Biochemist: The target is a glutaredoxin domain-containing protein, with this sequence: MITIYSKQGCAQCVTAENLCKMKGLEHKILKLDKDYQLEELQQLTGKQRMSMPVIVLADQTVTDVTGLAASLKR

The starting minibinder is: GNLLPKISEKRLAELKEKLKDFNSGLADMFEFFIEAAEEGDVEEMEKTARTIADTLRQIAAMRDSEEDEEEAEELIQALQEIVREIKKALS

Co-folded model of the target and the binder:
Amino acid sequence: MITIYSKQGCAQCVTAENLCKMKGLEHKILKLDKDYQLEELQQLTGKQRMSMPVIVLADQTVTDVTGLAASLKR
Amino acid sequence: GNLLPKISEKRLAELKEKLKDFNSGLADMFEFFIEAAEEGDVEEMEKTARTIADTLRQIAAMRDSEEDEEEAEELIQALQEIVREIKKALS
């Protein structure tokens, strides 16, 4: 299960979702202020500011779109 | 067999950079396109190309920008031409 922390108007979030769909990967999309609040994401990343999406891989690695793509090349 | 021998490395690098400039995650998708073509997997190559095209259109629509819509269609055309040339070479 890959978890994508996303928000409205996020182009990279569209890319992340489509990458998962293309590879047939089980994933869920969480929307800021609907499914989670910023404080949860701050605790997860240890950062006050971060770029969306924040992606949690099946092995619990917290990464971005580049890291997601790299994990799929194996 | 590798499907890219007739496609200029410069052309591929330029398209990757334009995709990256449009949205950096598209460069990552383009690497999957290259990988599929290098492996001779035409079906995966075409699926990846369609995904890139869909993503370009979705992002352009989200940005509500004529310039981005024109750029997205330009990039899609460049990608589709590469796919067409590869498929023609297989004939």

Structural biologist: Every structure and binding effect here is a computed prediction, not a measurement.

Biochemist: The first step is G25M+I59M. The binder's Gly25, in helix 2, hydrogen-bonds through its backbone to the target's Gln12, and Ile59, in helix 3, rests against the target's Ala11. Is predicted binding weaker or stronger?

Structural biologist: Far weaker, and the starting design remains our template. The variant finds no reliable docking position. Methionine may not fit where glycine lets the backbone come close, though either swap could be responsible.

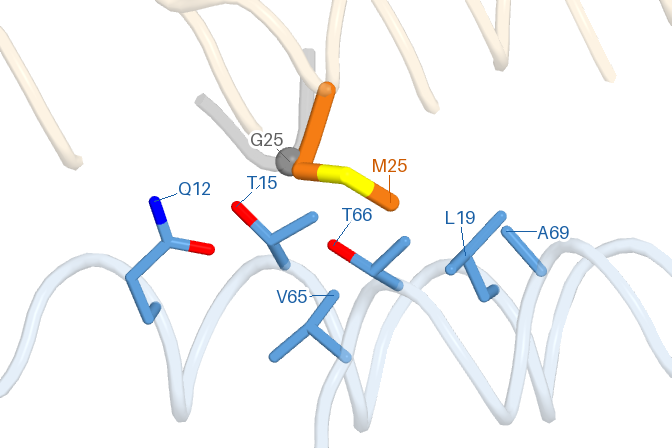
G25M near target Gln12, Thr15 and Leu19, with the old side chain gray, the new one orange and target residues blue. The close-ups each come from a single predicted structure, whose polar contacts are dashed; a bond that most other predictions lack is treated as absent in the text.

Biochemist: Q58I+R63H changes helix 3. Gln58 touches the target's Val14 and hydrogen-bonds to its Asn18, while Arg63 grazes its Ala11. Any predicted penalty?

Structural biologist: Yes, a large one. Ile58 still meets Val14 but cannot make the hydrogen bond, and His63 remains peripheral. Losing Asn18's polar partner is the likelier cause.

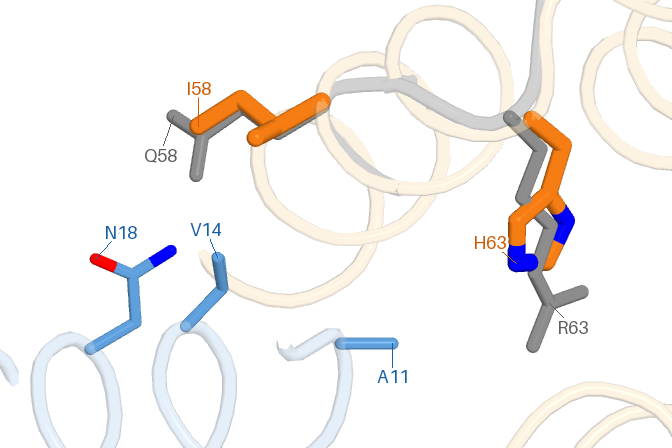
Q58I+R63H with target Ala11, Val14 and Asn18.

Biochemist: In helix 2, Ser24 hydrogen-bonds to the target's Gln12, and Asp28 lies against its Ala69. Does S24G+D28E damage modelled binding?

Structural biologist: It does; binding suffers. Glu28 keeps the Ala69 contact, but Gly24 only skims Gln12, and the binder's Asn23 also loses its bond to that residue. Glycine's flexibility may loosen the start of the helix.

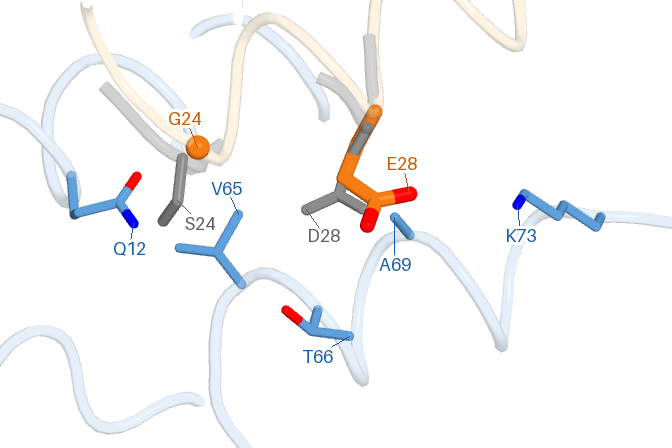
S24G+D28E with target Gln12, Thr66 and Ala69.

Biochemist: In helix 3, Glu44 forms a salt bridge with the target's Lys23, and Met62 covers its Gly9 and Cys10. Which way, if any, would E44D+M62S move predicted binding?

Structural biologist: Sharply downward. Neither new residue keeps hold of the target. Both seem too short to reach, and their effects can't be separated.

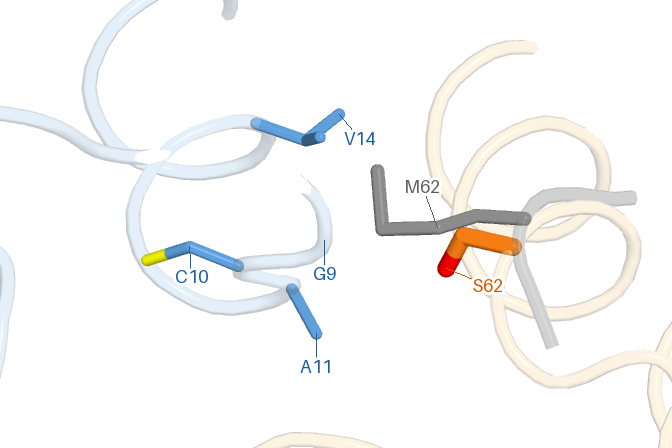
M62S with target Gly9, Cys10, Ala11 and Val14.

Biochemist: I59M+M62S pairs the helix 3 residues that meet the target's Ala11, Gly9 and Cys10. Is it predicted to bind worse than the template?

Structural biologist: Yes, much worse. Met59 still touches Ala11, but Ser62 loses contact. The binder's Asn23 and Gly25 lose their bonds to the target's Gln12, and Thr55 no longer rests on its Thr15. This end of the interface seems to depend on a close nonpolar fit.

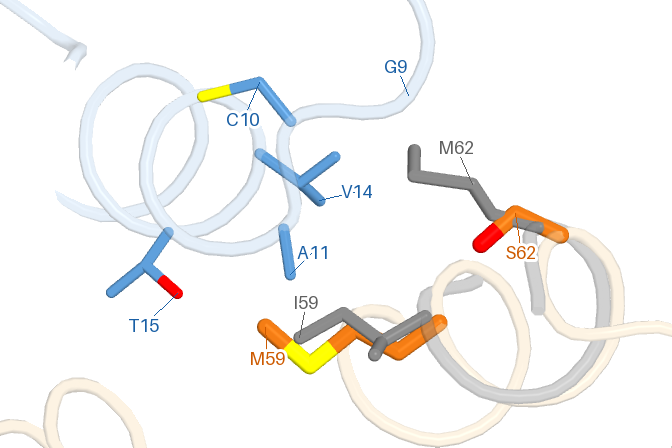
I59M+M62S with target Gly9, Cys10, Ala11 and Thr15.

Biochemist: Asp28 sits against the target's Ala69, and Lys47, in helix 3, hydrogen-bonds to the backbone of its Met22. Does the model find D28L+K47I harmful or helpful?

Structural biologist: Neither, apparently, so the template stands. Leu28 adds the target's Val65, and the binder's Glu31 pairs with its Lys73. However, Ile47 only brushes Met22, and Asn23's bond to the target's Gln12 goes. Gains and losses may cancel.

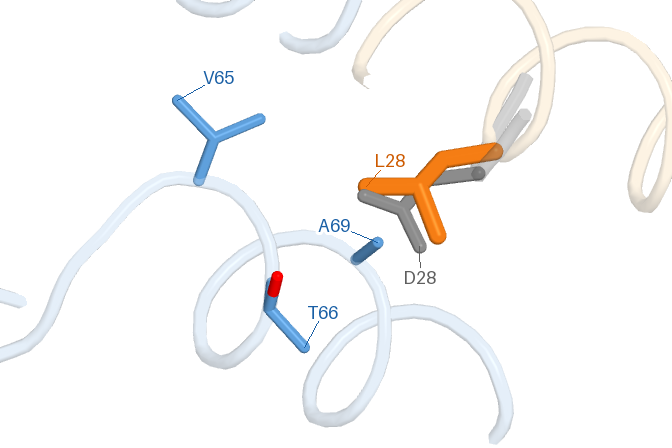
D28L with target Val65, Thr66 and Ala69.

Biochemist: With I59N+M62L, we again replace Ile59, against the target's Ala11, and Met62, over its Gly9 and Cys10. Weaker or stronger in the prediction?

Structural biologist: Weaker. Asn59 keeps Ala11 and hydrogen-bonds to the target's Thr15, while Leu62 touches its Gly9, Ala11 and Val14 but leaves Cys10. The binder's Gly25 loses its bond to the target's Gln12. The new hydrogen bond perhaps cannot repay a disturbed fit.

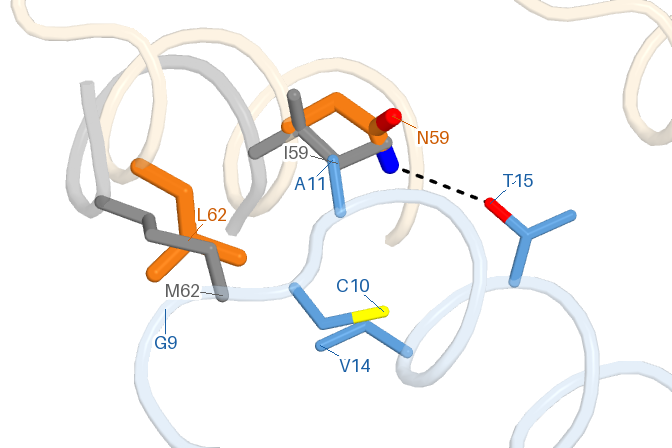
I59N+M62L with target Gly9, Cys10, Ala11, Val14 and Thr15.

Biochemist: In helix 3, Lys47 bonds to the backbone of the target's Met22, and Thr48 leans on the same residue. Any computed penalty from K47L+T48V?

Structural biologist: None; it's a bonus, and this becomes the template. Leu47 and Val48 both press against Met22. Nonpolar neighbours probably suit its greasy side chain well enough to outweigh the lost hydrogen bond, though the credit belongs to the pair.

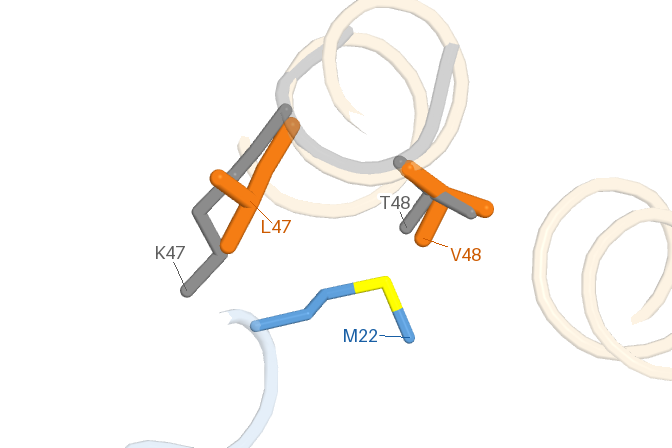
K47L+T48V with target Met22.

Biochemist: Ser24 bonds to the target's Gln12, and Asp28 now bonds to its Thr66 besides touching Ala69. Does S24Y+D28L damage predicted binding?

Structural biologist: It doesn't; binding is stable, and we keep the template. Tyr24 makes only glancing contact with Gln12 and Thr66. Leu28 lies on the target's Val65 and Ala69, and Glu31 again pairs with its Lys73, plausibly offsetting the lost hydrogen bonds.

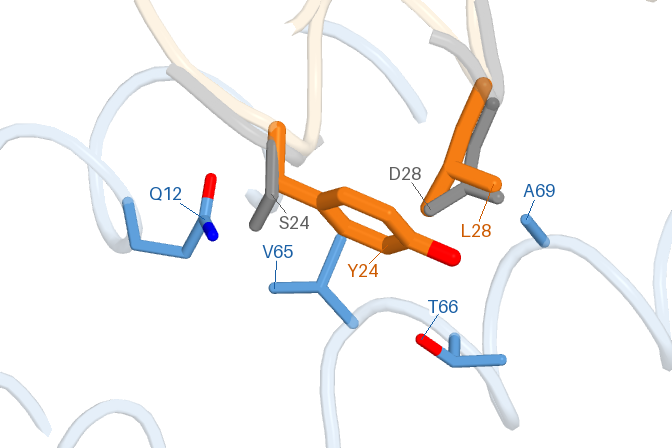
S24Y+D28L with target Gln12, Val65, Thr66 and Ala69.

Biochemist: Met29, in helix 2, nestles among the target's Thr15, Asn18 and Leu19. Glu85, in helix 4, is away from the interface. Where does M29E+E85R send modelled binding?

Structural biologist: Steeply downward, with no dependable bound arrangement. I suspect Glu29, since burying a charge beside Leu19 should be costly.

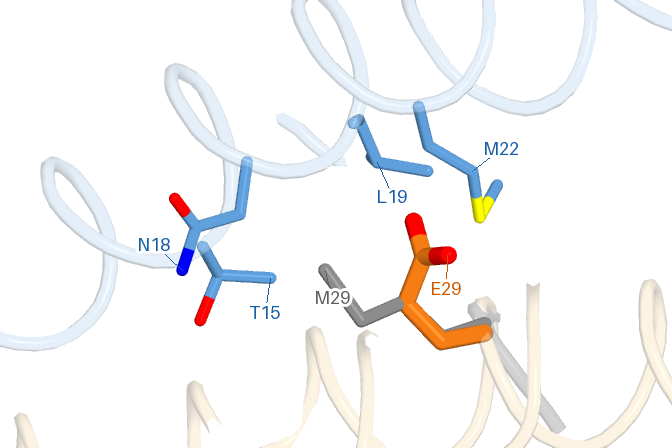
M29E, overlaid on the template's pose, with target Thr15, Asn18, Leu19 and Met22.

Biochemist: Phe32, in helix 2, spans the target's Leu19, Met22, Lys23, Ala69, Leu72 and Lys73. Asp54, in helix 3, makes no lasting contact. Is F32L+D54K predicted to be worse than the template?

Structural biologist: No, it is better, and becomes the new template. Leu32 keeps only Leu72 and Lys73, but the binder's Glu35 now lies along Lys73 and bonds to the backbone of the target's Arg74, while Asp28 settles against its Thr66. A smaller side chain may let helix 2 seat differently. Lys54 sits near the target's Lys21, a like charge, so its contacts don't explain the gain.

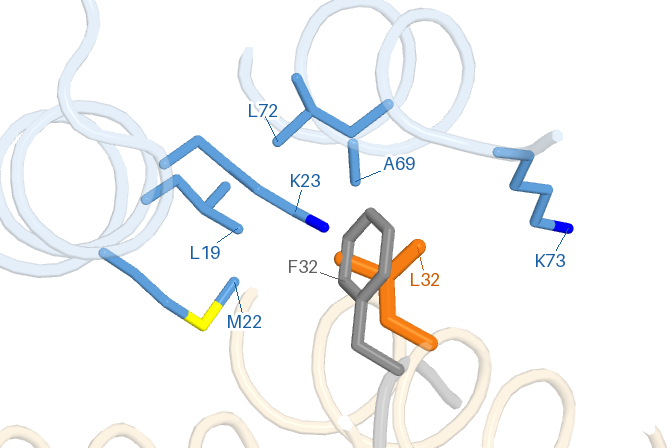
F32L with target Leu19, Met22, Lys23, Ala69, Leu72 and Lys73.

Biochemist: Lys16, in helix 1, is clear of the target, and Ser24 bonds to the target's Gln12. Is K16R+S24Y expected to harm or help?

Structural biologist: Neither, apparently, and it isn't kept. Arg16 stays clear, and Tyr24 leans on Gln12. The ring's contact may stand in for serine's hydrogen bond.

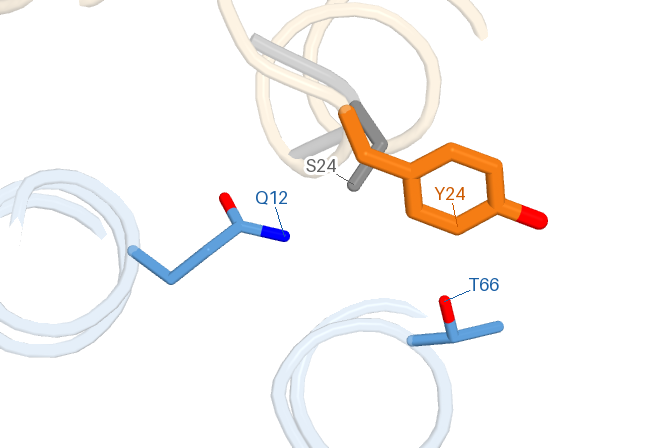
S24Y with target Gln12 and Thr66.

Biochemist: Leu32 touches the target's Leu72 and Lys73, and Arg63 grazes its Ala11. Is modelled binding weaker or stronger with L32A+R63S?

Structural biologist: Much weaker. Neither replacement holds the target, Glu35 loses its grip on the target's Lys73 and Arg74, and Asn23 loses its bond to the target's Gln12. Alanine probably leaves a gap that leucine fills. Still, both variants lacking Arg63 fare badly, so it may matter too.

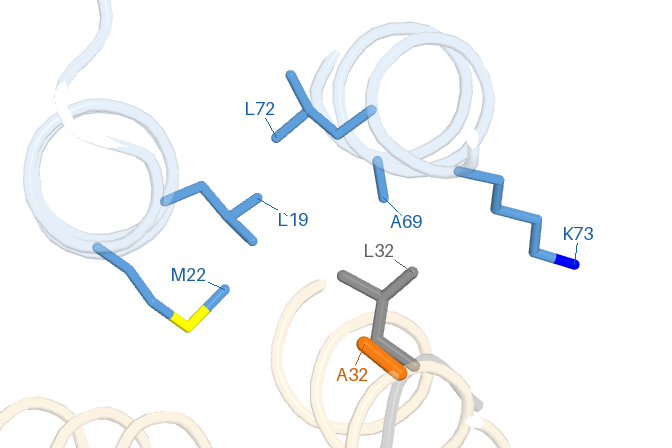
L32A with target Leu19, Leu72 and Lys73.

Biochemist: Asp28 rests on and bonds to the target's Thr66, and Val48 touches its Met22. Any predicted penalty from D28L+V48T?

Structural biologist: Yes, a penalty. Leu28 spreads over the target's Val65, Thr66 and Ala69, and Thr48 still meets Met22, but Asn23's bond to the target's Gln12 and Thr55's contact with its Thr15 go. Leu28 was tolerated earlier, which points tentatively to threonine's hydroxyl suiting Met22 less well than valine's methyl.

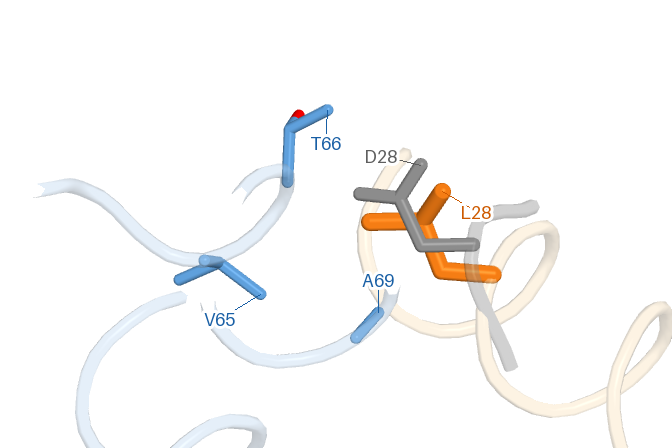
D28L with target Val65, Thr66 and Ala69.

Biochemist: Lys88, in helix 4, and Ser91, at the binder's tail, both lie off the interface. Does K88R+S91Q damage computed binding?

Structural biologist: It doesn't; binding holds steady, and the template stays. Neither replacement engages the target, so little change makes sense.

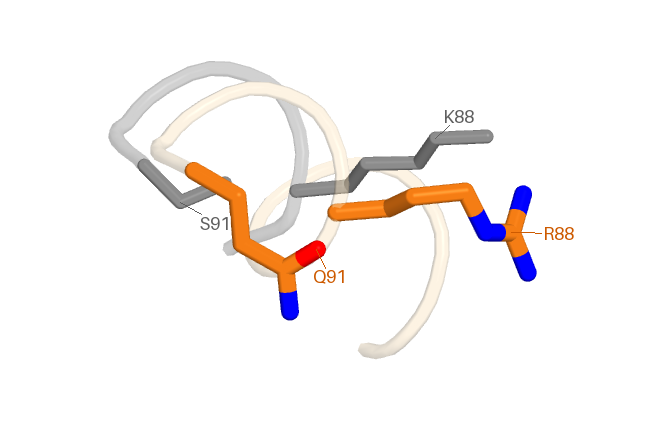
K88R+S91Q, with no target residue close enough to draw.

Biochemist: Asn23, in the loop before helix 2, hydrogen-bonds to the target's Gln12 and Thr15. Asp41, in the next loop, now forms a salt bridge with its Arg74. Which way would N23Y+D41N move predicted binding?

Structural biologist: Far downward. Neutral Asn41 gives up the salt bridge. Tyr23 touches the target's Ala11 and bonds to Gln12's backbone, but the Thr15 bond goes, as do Gly25's bond to Gln12 and Met29's contact with the target's Asn18. The ring may crowd this corner.

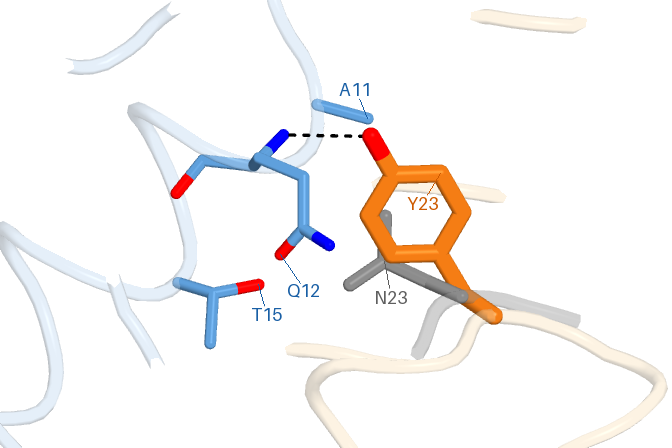
N23Y with target Ala11, Gln12 and Thr15.

Biochemist: N23Y+L47R replaces that same asparagine, bonded to the target's Gln12 and Thr15, along with Leu47, against its Met22. Is the predicted binding worse than the template's?

Structural biologist: Yes, far worse. Arg47 still touches Met22, and Tyr23 again bonds to Gln12's backbone. The binder's Ser24 and Gly25 both release Gln12, and Met29 leaves the target's Asn18. The recurring disruption implicates tyrosine, although arginine may contribute.

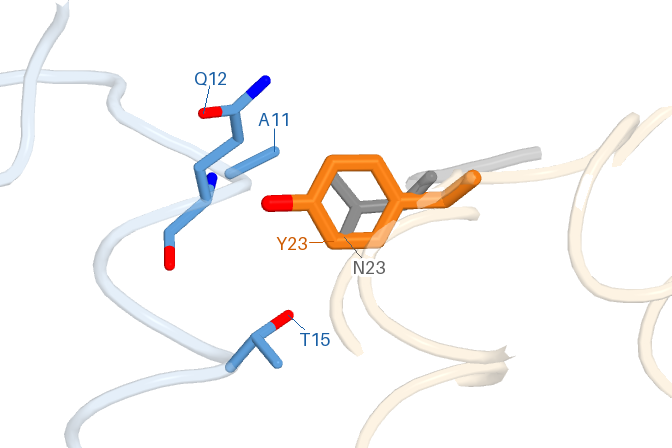
N23Y with target Ala11, Gln12 and Thr15.

Biochemist: In helix 2, Asp28 bonds to the target's Thr66, while Glu35 lies along its Lys73 and bonds to its Arg74 backbone. Is D28L+E35D harmful or helpful in the model?

Structural biologist: Very harmful, apparently. Leu28 makes its familiar contacts, but Asp35 scarcely reaches Lys73 and misses Arg74. The binder's Leu32, Thr55 and Asn23 also lose contacts. Given the milder outcomes of other Leu28 variants, the shortened acid is the likelier cause.

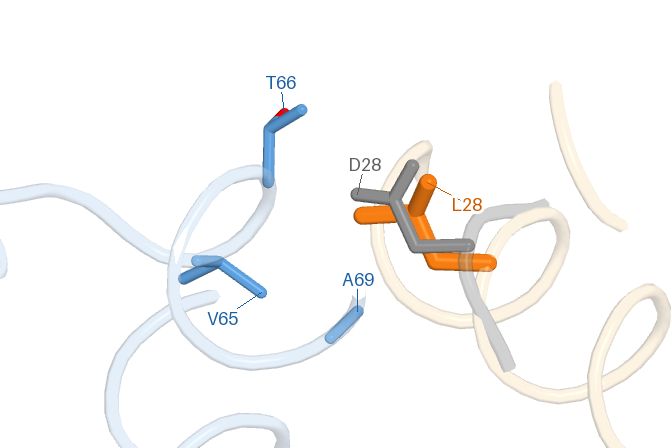
D28L with target Val65, Thr66 and Ala69.

Biochemist: Which design comes out best overall?

Structural biologist: The template carrying K47L+T48V and F32L+D54K. It has a confidently modelled interface and is predicted to bind better than the start. Its sequence is: GNLLPKISEKRLAELKEKLKDFNSGLADMFELFIEAAEEGDVEEMELVARTIAKTLRQIAAMRDSEEDEEEAEELIQALQEIVREIKKALS

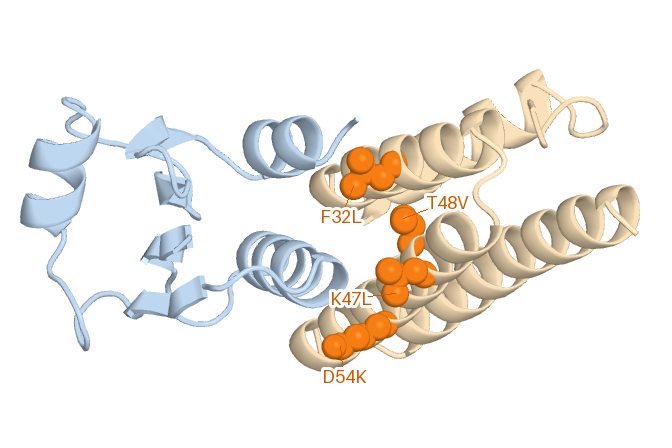
The final complex, with the target pale blue, the binder pale orange and side chains that differ from the start as orange spheres.

Biochemist: So what does this target want from a binder?

Structural biologist: The predictions favor nonpolar contacts from helices 2 and 3, edged by polar ones, though paired swaps leave individual roles inferred. The binder's Met29 covers the target's Leu19, Leu47 and Val48 flank its Met22, and Ile59 and Met62 cover the stretch from its Gly9 to Ala11. Position 32 seems best medium-sized and hydrophobic.

Among the polar contacts, they favor compact Asn23 and Gly25 at the target's Gln12, Gln58 at its Asn18, and acids that reach its basic residues: Glu44 to Lys23, Glu35 to Lys73 and Arg74, and Asp41 to Arg74. Position 24 accepts tyrosine, and position 28 sometimes tolerates leucine, without a net gain. The predictions argue against bulk at 23 or 25, charge at 29, and shortening the side chains at 35, 44 or 62.